# Designing an antibody against ribosomal protein bS16

The target is small ribosomal subunit protein bS16, from the Terrabacteria group.

Target sequence: MIKLRLRRMGAKKQPHYRIVAAEARSPRDGRFIEVVGYYNPKTNPATVKVNAERAKYWLDHGAQPTETVRTLLVRTGVLPGRVNGAPAPAEESPAETSTTEESATEE

Starting antibody Fv, with the heavy (H:) and light (L:) chains each numbered sequentially: VH: QVQLVQSGAELKKPGSSVKVSCKASGYTISGYAINWVKQAPGQGLEWIGRIDNFFDDIHYNQDFKDKATLTVDKSTNTAYMELSSLRSEDTAVYYCARRGKYGTGDWGQGTLVTVSS VL: DIQMTQSPSTLSASVGDRVTITCKASENIKKLLSWYQQKPGKAPKLLIYGASNLHTGVPSRFSGSGSGTDFTLTISSLQPDDFATYYCGQEMFNRLTFGQGTKVEVK

Predicted starting complex, target first:
Amino acid sequence: MIKLRLRRMGAKKQPHYRIVAAEARSPRDGRFIEVVGYYNPKTNPATVKVNAERAKYWLDHGAQPTETVRTLLVRTGVLPGRVNGAPAPAEESPAETSTTEESATEE
Amino acid sequence: QVQLVQSGAELKKPGSSVKVSCKASGYTISGYAINWVKQAPGQGLEWIGRIDNFFDDIHYNQDFKDKATLTVDKSTNTAYMELSSLRSEDTAVYYCARRGKYGTGDWGQGTLVTVSS
Amino acid sequence: DIQMTQSPSTLSASVGDRVTITCKASENIKKLLSWYQQKPGKAPKLLIYGASNLHTGVPSRFSGSGSGTDFTLTISSLQPDDFATYYCGQEMFNRLTFGQGTKVEVK
């Protein structure tokens, strides 16, 4: 089973995270398949960058996000939000964060 | 829509260096990984490395770690590969290719680098 | 590193033949295998991704199968446009590793 999970990459007391596709049995610091996102909780607002196409590829092929990653994917519009603990219909989500707006994309 | 256009053919002397460009259009280059691939005359495809400037993630084939340097210039939407200390065995066509949703599906037209004394 | 072994290296066939090319990975790569077609003087063209999914614009006579370590590309009825060199490639673990290629040529 493949998971989308956080992998820590920050040094000392400044944790930065990659969002990675990895085998569920793989250690958190072990091999992973690819990076699909970045998360820095220390910025205000927190920085979330997601390669939406690669994240959707893994989700379409049965990858399971951890609860934290699921929240980040909802914030960036990759996944719909939840309604009373169940996945919501494909309604618009609040666009307070967007990979296009917060990414290194040249717009 | 997605297009990668590489710089033109190069004729170089042994010991020199070359910098091959790969200009992207139809998308923002820093949002996706770029693979670089070597194909020597009559030979197969050999992976050089991959750069994903969005995540500060660069990986090299061990055989190229002292030969190739990969960079991205966001301001010109262009990826670069520099080959150093050129030798005759570096004569090849070099490709850049974008890793998109479905894998590495968008390829540049190739750049012939010829190294001759 | 993961090594990819293709067979055969060269295959002679006639228009209308069923052509089968195999690719073996040195370790389990699940279904993370792509097939490429290359003609002389041209860049490689992605045919199949995820072991069995046809890329956009690829004729339905091409099909892929397999998972784990053993993969097959099949051309159900070879056409004149299909004489080319074919490569398998895998992108697991932040690398892109190609097989050595299979040249399909006129019998």
């Amino acid at each position: 089973m493949i998971k989308l999970r956080l992998r820590r990459m920050g040094a000392k007391k400044q944790p930065h995270y990659r969002i990675v596709a990895a085998e569920a049995r793989s250690p958190r610091d072990g091999r992973f398949i690819e990076v699909v996102g970045y998360y820095n909780p220390k910025t205000n607002p927190a920085t979330v960058k997601v390669n939406a196409e690669r994240a959707k590829y893994w989700l379409d092929h049965g990858a399971q996000p951890t609860e934290t990653v699921r929240t980040l994917l909802v914030r960036t519009g990759v996944l719909p939000g939840r309604v009373n603990g169940a996945p919501a219909p494909a309604e618009e989500s609040p666009a307070e964060t967007s990979t296009t707006e917060e990414s290194a994309t040249e717009e | 829509q997605v297009q990668l256009v590489q710089s033109g053919a190069e004729l170089k002397k042994p010991g020199s260096s070359v910098k091959v460009s790969c200009k992207a259009s139809g998308y923002t280059i820093s949002g996706y990984a770029i693979n670089w691939v070597k194909q020597a005359p009559g030979q197969g495809l050999e992976w050089i490395g991959r750069i994903d400037n969005f995540f500060d993630d660069i990986h090299y084939n061990q055989d190229f770690k002292d030969k190739a340097t990969l960079t991205v210039d966001k301001s010109t939407n262009t990826a670069y590969m520099e080959l150093s200390s050129l030798r005759s065995e570096d004569t090849a066509v070099y490709y850049c290719a974008r890793r998109g949703k479905y894998g590495t599906g968008d390829w540049g037209q190739g750049t012939l680098v010829t190294v001759s004394s | 590193d993961i090594q990819m072994t293709q067979s055969p290296s060269t295959l002679s066939a006639s228009v209308g033949d069923r052509v089968t090319i195999t690719c073996k990975a040195s370790e389990n790569i699940k279904k993370l295998l792509s097939w490429y077609q290359q003609k002389p003087g041209k860049a490689p063209k992605l045919l199949i991704y995820g072991a069995s999914n046809l890329h956009t614009g690829v004729p339905s006579r091409f099909s892929g199968s397999g998972s784990g370590t053993d993969f097959t590309l099949t051309i159900s009825s070879l056409q004149p446009d299909d004489f080319a060199t074919y490569y398998c490639g895998q992108e697991m673990f932040n690398r892109l590793t190609f097989g050595q290629g299979t040249k399909v040529e006129v019998k």

Every structure and binding effect here is computed, not measured.

## H:Gly100Val

Problem: H:Gly100, in CDR-H3, has no reliable contacts because the starting antibody's placement is uncertain. What is the predicted binding consequence of swapping it for valine?

Solution: Decline. The variant also lacks a settled position, so contacts cannot explain the loss.

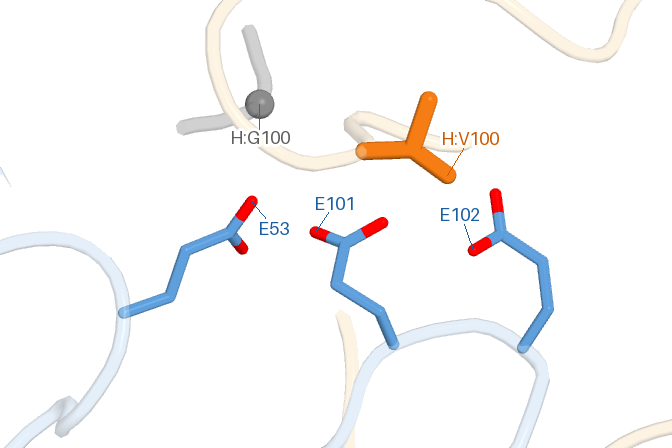
H:Gly100Val, with the old residue in gray, the new one in orange, and target Glu53, Glu101 and Glu102 in blue. Here and below, any dashes link polar atoms that lie close in one sampled model; a bond that most other predictions lack is treated as absent in the text.

## L:Lys30Gly

Problem: L:Lys30 sits in CDR-L1, with no dependable partner. Does removing its side chain give better predicted affinity than the parent sequence has?

Solution: No, poorer predicted affinity. Neither antibody docks convincingly, which leaves the cause open.

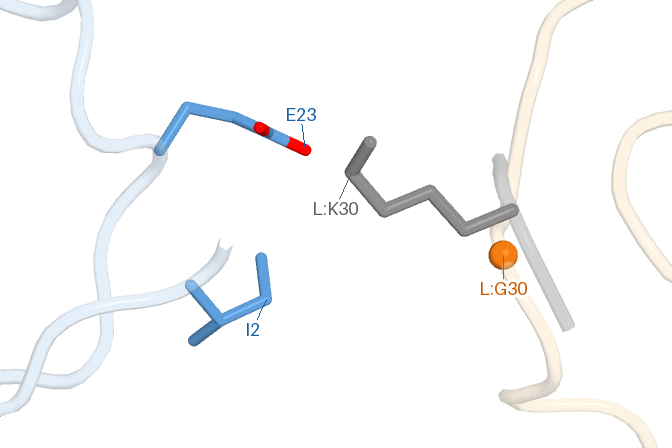
L:Lys30Gly beside target Ile2 and Glu23.

## H:Tyr32Asp

Problem: The contacts of H:Tyr32, in CDR-H1, are likewise undefined. Does aspartate improve or worsen modelled binding?

Solution: Neither; it looks neutral, and tyrosine stays. The new carboxylate lies near target Glu53, a pairing of like charges that is unlikely to help.

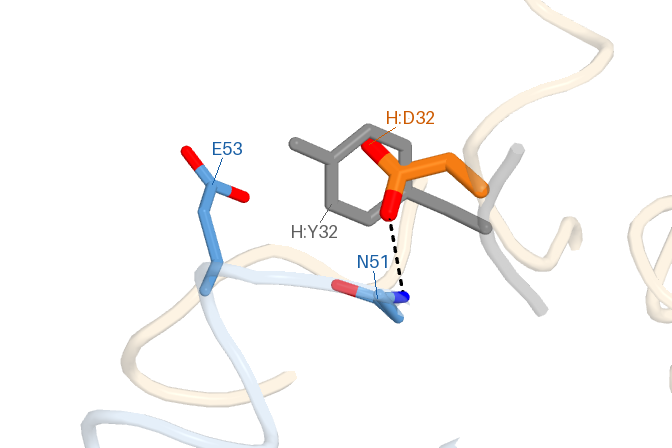
H:Tyr32Asp with target Asn51 and Glu53.

## H:Gly103Ser

Problem: H:Gly103, in CDR-H3, has no established contact. Would a serine variant be expected to bind more weakly than the parent sequence, or more strongly?

Solution: More weakly, most likely. Serine may restrict the loop's shape, but there is no trustworthy complex to check that against.

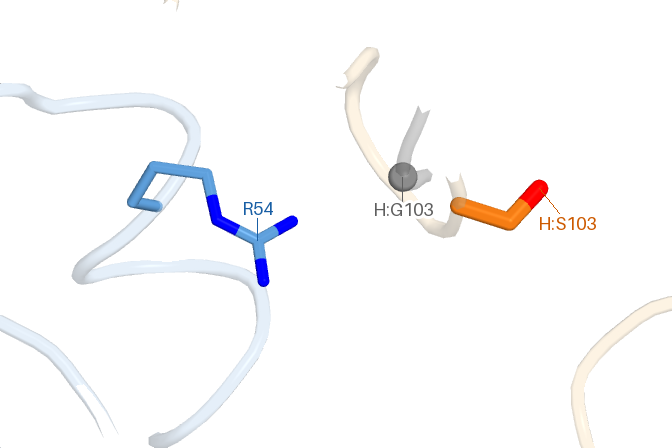
H:Gly103Ser near target Arg54.

## H:Asp56Tyr

Problem: H:Asp56, in CDR-H2, has no assignable partner. Does trading its charge for a tyrosine ring weaken the computed interaction?

Solution: Yes, it is predicted to weaken it. Docking remains ambiguous and offers no explanation, and the starting design is still the parent sequence.

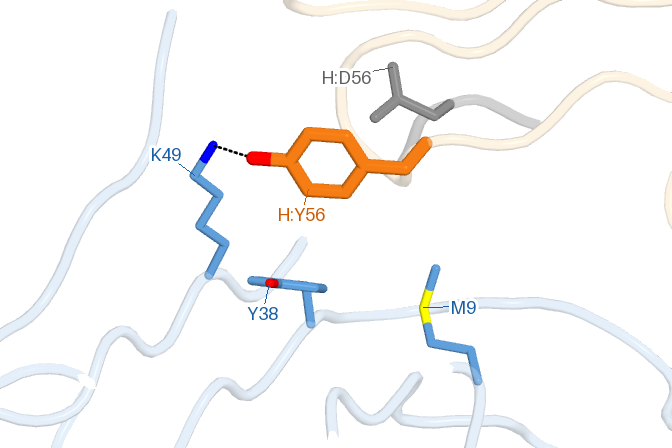
H:Asp56Tyr with target Met9, Tyr38 and Lys49.

## H:Phe54Glu

Problem: H:Phe54 is a hydrophobic CDR-H2 residue with no clear contacts. Which word describes the predicted effect of glutamate on binding?

Solution: Improvement. The antibody now takes a defined position, with H:Glu54 resting against target Lys49 and forming a salt bridge to it. Complementary charge plausibly helps settle the complex. This variant becomes the parent sequence.

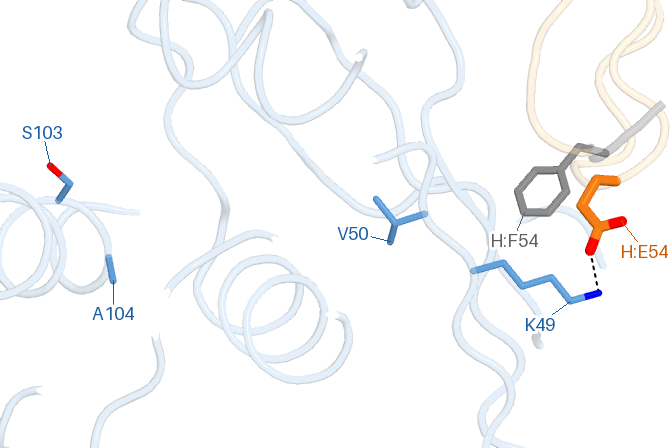
H:Phe54Glu beside target Lys49 and Val50.

## L:Asn94Thr

Problem: L:Asn94, in CDR-L3, lies against target Phe32 and shares a backbone-to-backbone hydrogen bond with target Ile33. Does threonine give better predicted affinity?

Solution: No, about equal, so the swap is not kept. Both contacts persist, probably because neither depends on asparagine's side-chain amide.

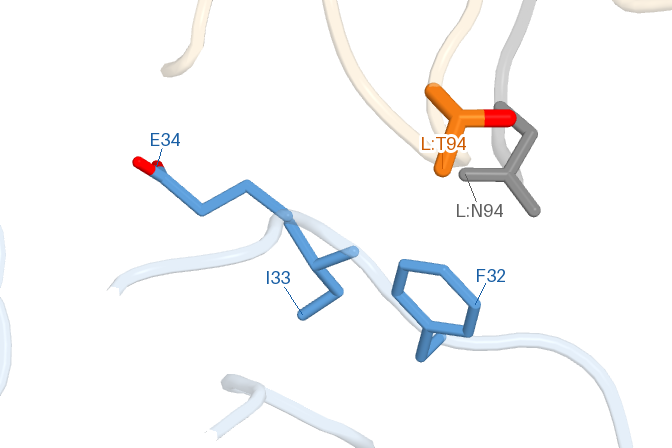
L:Asn94Thr with target Phe32, Ile33 and Glu34.

## H:Gly100Asp

Problem: In the current parent sequence, the backbone of H:Gly100 hydrogen-bonds to Arg54, on a target helix. Does aspartate improve or worsen predicted binding?

Solution: It worsens it greatly, and the antibody loses its defined placement. An acid near arginine sounds attractive, but this site may need glycine's small size or backbone freedom.

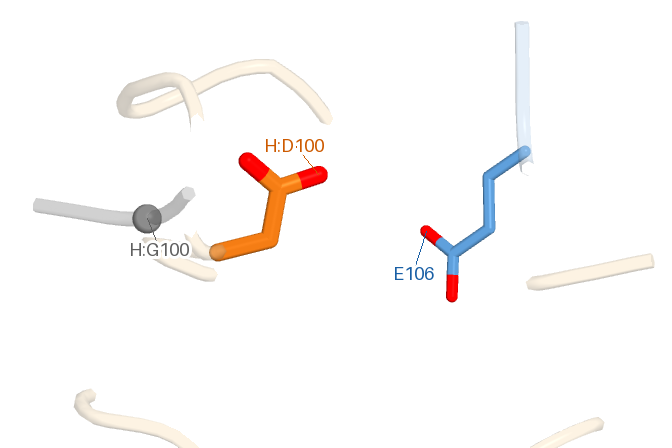
H:Gly100Asp with target Glu106.

## H:Arg99Tyr

Problem: H:Arg99, in CDR-H3, touches target Glu34 and Arg54 and forms a salt bridge with the glutamate. Would a tyrosine variant be expected to bind more weakly or more strongly?

Solution: Much more strongly, the prediction says, and the swap is carried forward. H:Tyr99 hydrogen-bonds to both target residues and leans on Arg54. A neutral, polar ring may suit this mixed-charge spot because it engages the acid without pressing two positive charges together.

The antibody also shifts, so the gain may not be purely local. H:Asp52 now touches and hydrogen-bonds to target Asn51, and H:Lys101 meets target Lys56. Hydrogen bonds from the H:Gly31 backbone to target Asn51 and from H:Tyr32 to target Glu53 disappear, as does the H:Glu54 salt bridge.

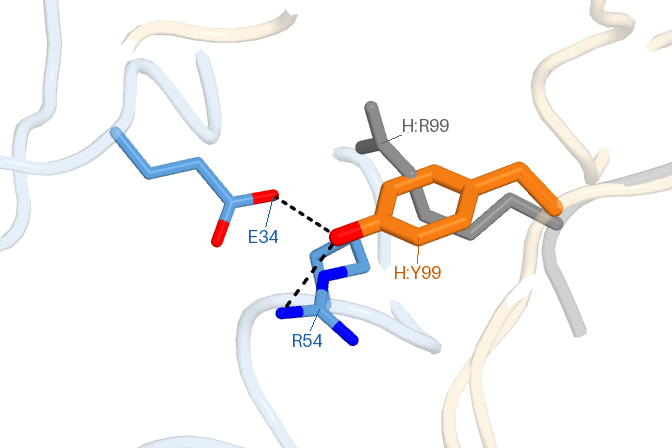
H:Arg99Tyr with target Glu34 and Arg54, the old binder overlaid on the new pose.

## H:Lys101Tyr

Problem: H:Lys101, in CDR-H3, lies along target helix residues Glu53, Lys56, Tyr57 and Asp60, with a backbone hydrogen bond to Glu53 and a salt bridge to Asp60. Does tyrosine weaken the modelled interaction?

Solution: No, the predicted interaction tightens, and the swap joins the parent sequence. H:Tyr101 covers the same residues, replaces the salt bridge with a hydrogen bond, and adds a backbone hydrogen bond to target Arg54. Its ring likely fits the helix well while removing a positive charge beside target Lys56.

Elsewhere, L:Tyr49 takes over contact with target Tyr57 from L:Leu32, which gains target Ile33, and H:Asp52 lets go of target Asn51.

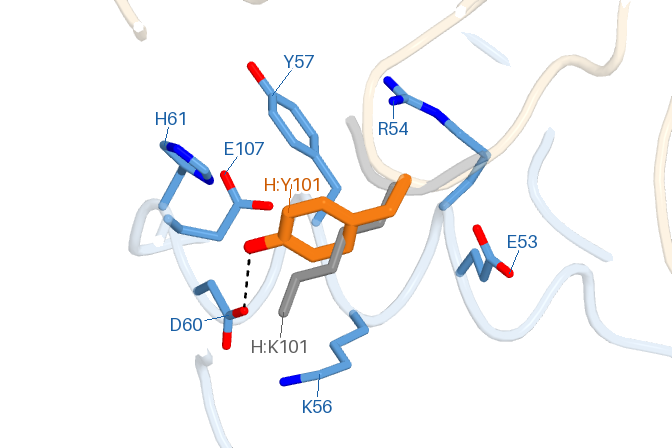
H:Lys101Tyr with target Glu53, Arg54, Lys56, Tyr57 and Asp60.

## L:Phe93Lys

Problem: L:Phe93, in CDR-L3, rests on target Arg31 and Phe32 and pairs its backbone with that of target Ile33. What is lysine's predicted effect on binding?

Solution: Decline, so phenylalanine stays. Lysine keeps the backbone bond and the target Phe32 contact, but packing against target Arg31 gives way to a close approach of positive charges. Repulsion is a likely cost.

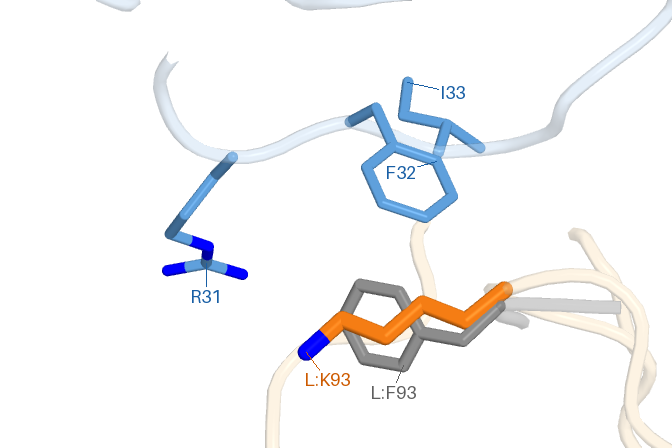
L:Phe93Lys beside target Arg31, Phe32 and Ile33.

## H:Gly100Arg

Problem: H:Gly100 still holds target Arg54 through its backbone. Does arginine give better computed affinity than the parent sequence has?

Solution: No, far poorer computed affinity, and the variant cannot be placed reliably. With both charges faring badly here, crowding or loop strain seems a likelier explanation than charge alone.

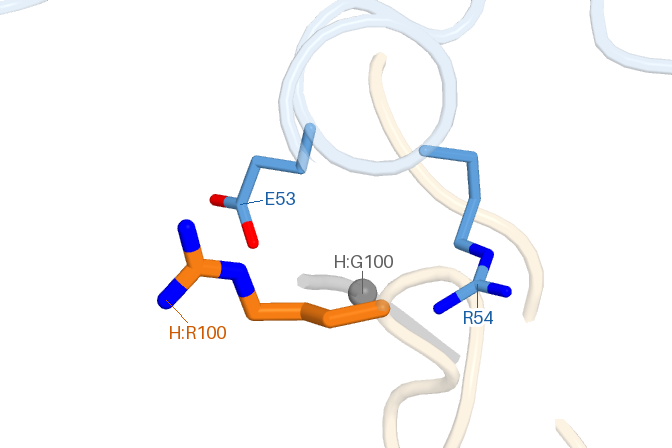
H:Gly100Arg overlaid on the earlier design's pose, with target Glu53 and Arg54.

## L:Leu32Ile

Problem: L:Leu32, in CDR-L1, nestles against target Ile33 and Trp58. Does isoleucine improve or worsen predicted binding?

Solution: Neither; it appears neutral, and leucine is retained. Isoleucine keeps target Trp58 but loses Ile33, suggesting that this hydrophobic patch tolerates some change in shape.

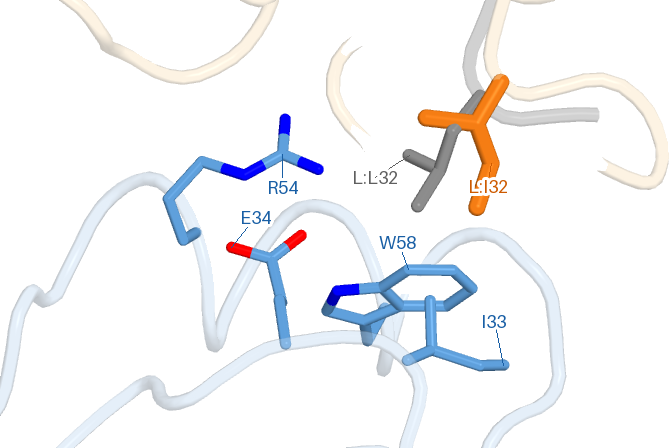
L:Leu32Ile with target Ile33, Glu34, Arg54 and Trp58.

## H:Gly103Val

Problem: H:Gly103 only grazes target Arg54. Would a valine variant be expected to bind more weakly or more strongly?

Solution: Far more weakly, most likely. The antibody docks differently, and valine finds no consistent partner. Together with the serine result, this suggests that glycine matters for shaping CDR-H3, even with little direct contact.

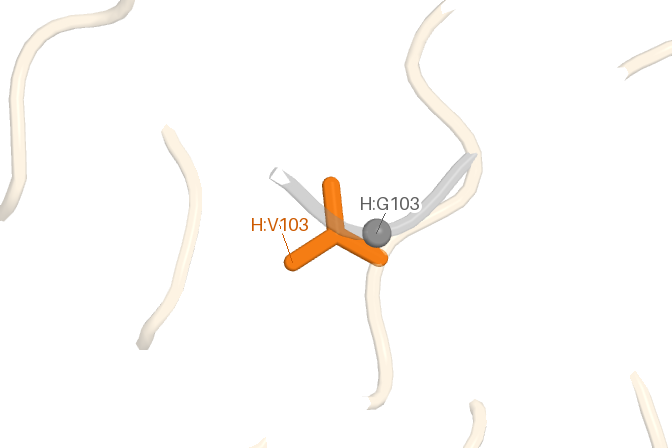
H:Gly103Val, with the old binder overlaid on the new pose and no target residue near enough to draw.

## H:Tyr99Gln

Problem: H:Tyr99 now presses against target Glu34 and Arg54 and hydrogen-bonds to both. Does glutamine weaken the modelled interaction?

Solution: Yes, the predicted interaction weakens, so tyrosine stays. Glutamine retains only the packing against target Arg54. Being neutral and polar is apparently not enough; the ring's reach and rigidity probably matter too.

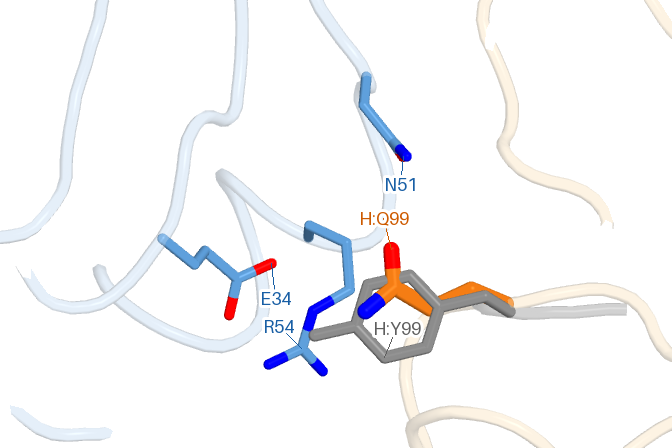
H:Tyr99Gln with target Glu34, Asn51 and Arg54.

## H:Gly100Ala

Problem: Alanine adds just a methyl group to H:Gly100, whose backbone bonds to target Arg54. What verdict sums up the predicted binding consequence?

Solution: Decline. The backbone bond survives and H:Tyr32 regains a hydrogen bond to target Glu53, but H:Arg98 loses its salt bridge to that glutamate. Even a methyl seems to disturb the loop, and glycine is kept.

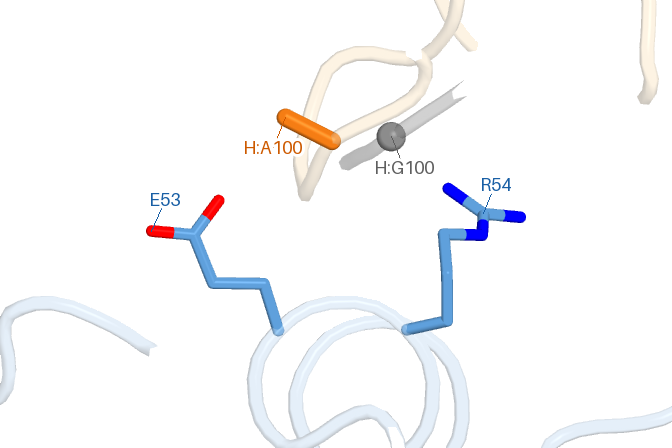
H:Gly100Ala beside target Glu53 and Arg54.

## The resulting design

The best design is H:Phe54Glu + H:Arg99Tyr + H:Lys101Tyr. It has a confidently modelled interface and is predicted to bind far better than the starting antibody.

Final sequence: VH: QVQLVQSGAELKKPGSSVKVSCKASGYTISGYAINWVKQAPGQGLEWIGRIDNEFDDIHYNQDFKDKATLTVDKSTNTAYMELSSLRSEDTAVYYCARYGYYGTGDWGQGTLVTVSS VL: DIQMTQSPSTLSASVGDRVTITCKASENIKKLLSWYQQKPGKAPKLLIYGASNLHTGVPSRFSGSGSGTDFTLTISSLQPDDFATYYCGQEMFNRLTFGQGTKVEVK

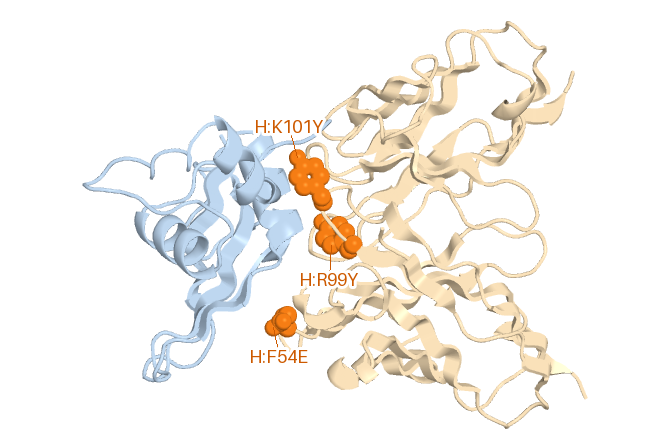
The final complex, with the target in pale blue, the binder in pale orange and the changed side chains as orange spheres.

## What bS16 wants from a binder

The predictions favor a Tyr-Gly-Tyr core in CDR-H3. H:Tyr99 bridges target Glu34 and Arg54, the H:Gly100 backbone holds Arg54, and H:Tyr101 covers the target helix from Glu53 to Asp60. At both tyrosine sites, a hydrogen-bonding ring outperforms the original positive side chain.

Around that core, the model pairs opposite charges. H:Glu54 meets target Lys49, a salt bridge present again in the final complex. H:Asp57, H:Arg98 and L:Glu27 pair with target Arg18, Glu53 and Arg31 respectively, although no swap tests them.

Hydrophobic side chains supply further packing: L:Phe93 on target Arg31 and Phe32, L:Leu32 (or isoleucine) on target Trp58, and the untested H:Phe55 along the target strand from Val35 to Tyr38.

The predictions argue against replacing H:Gly100 or H:Gly103, shortening H:Tyr99 to glutamine, or placing a positive charge beside target Arg31.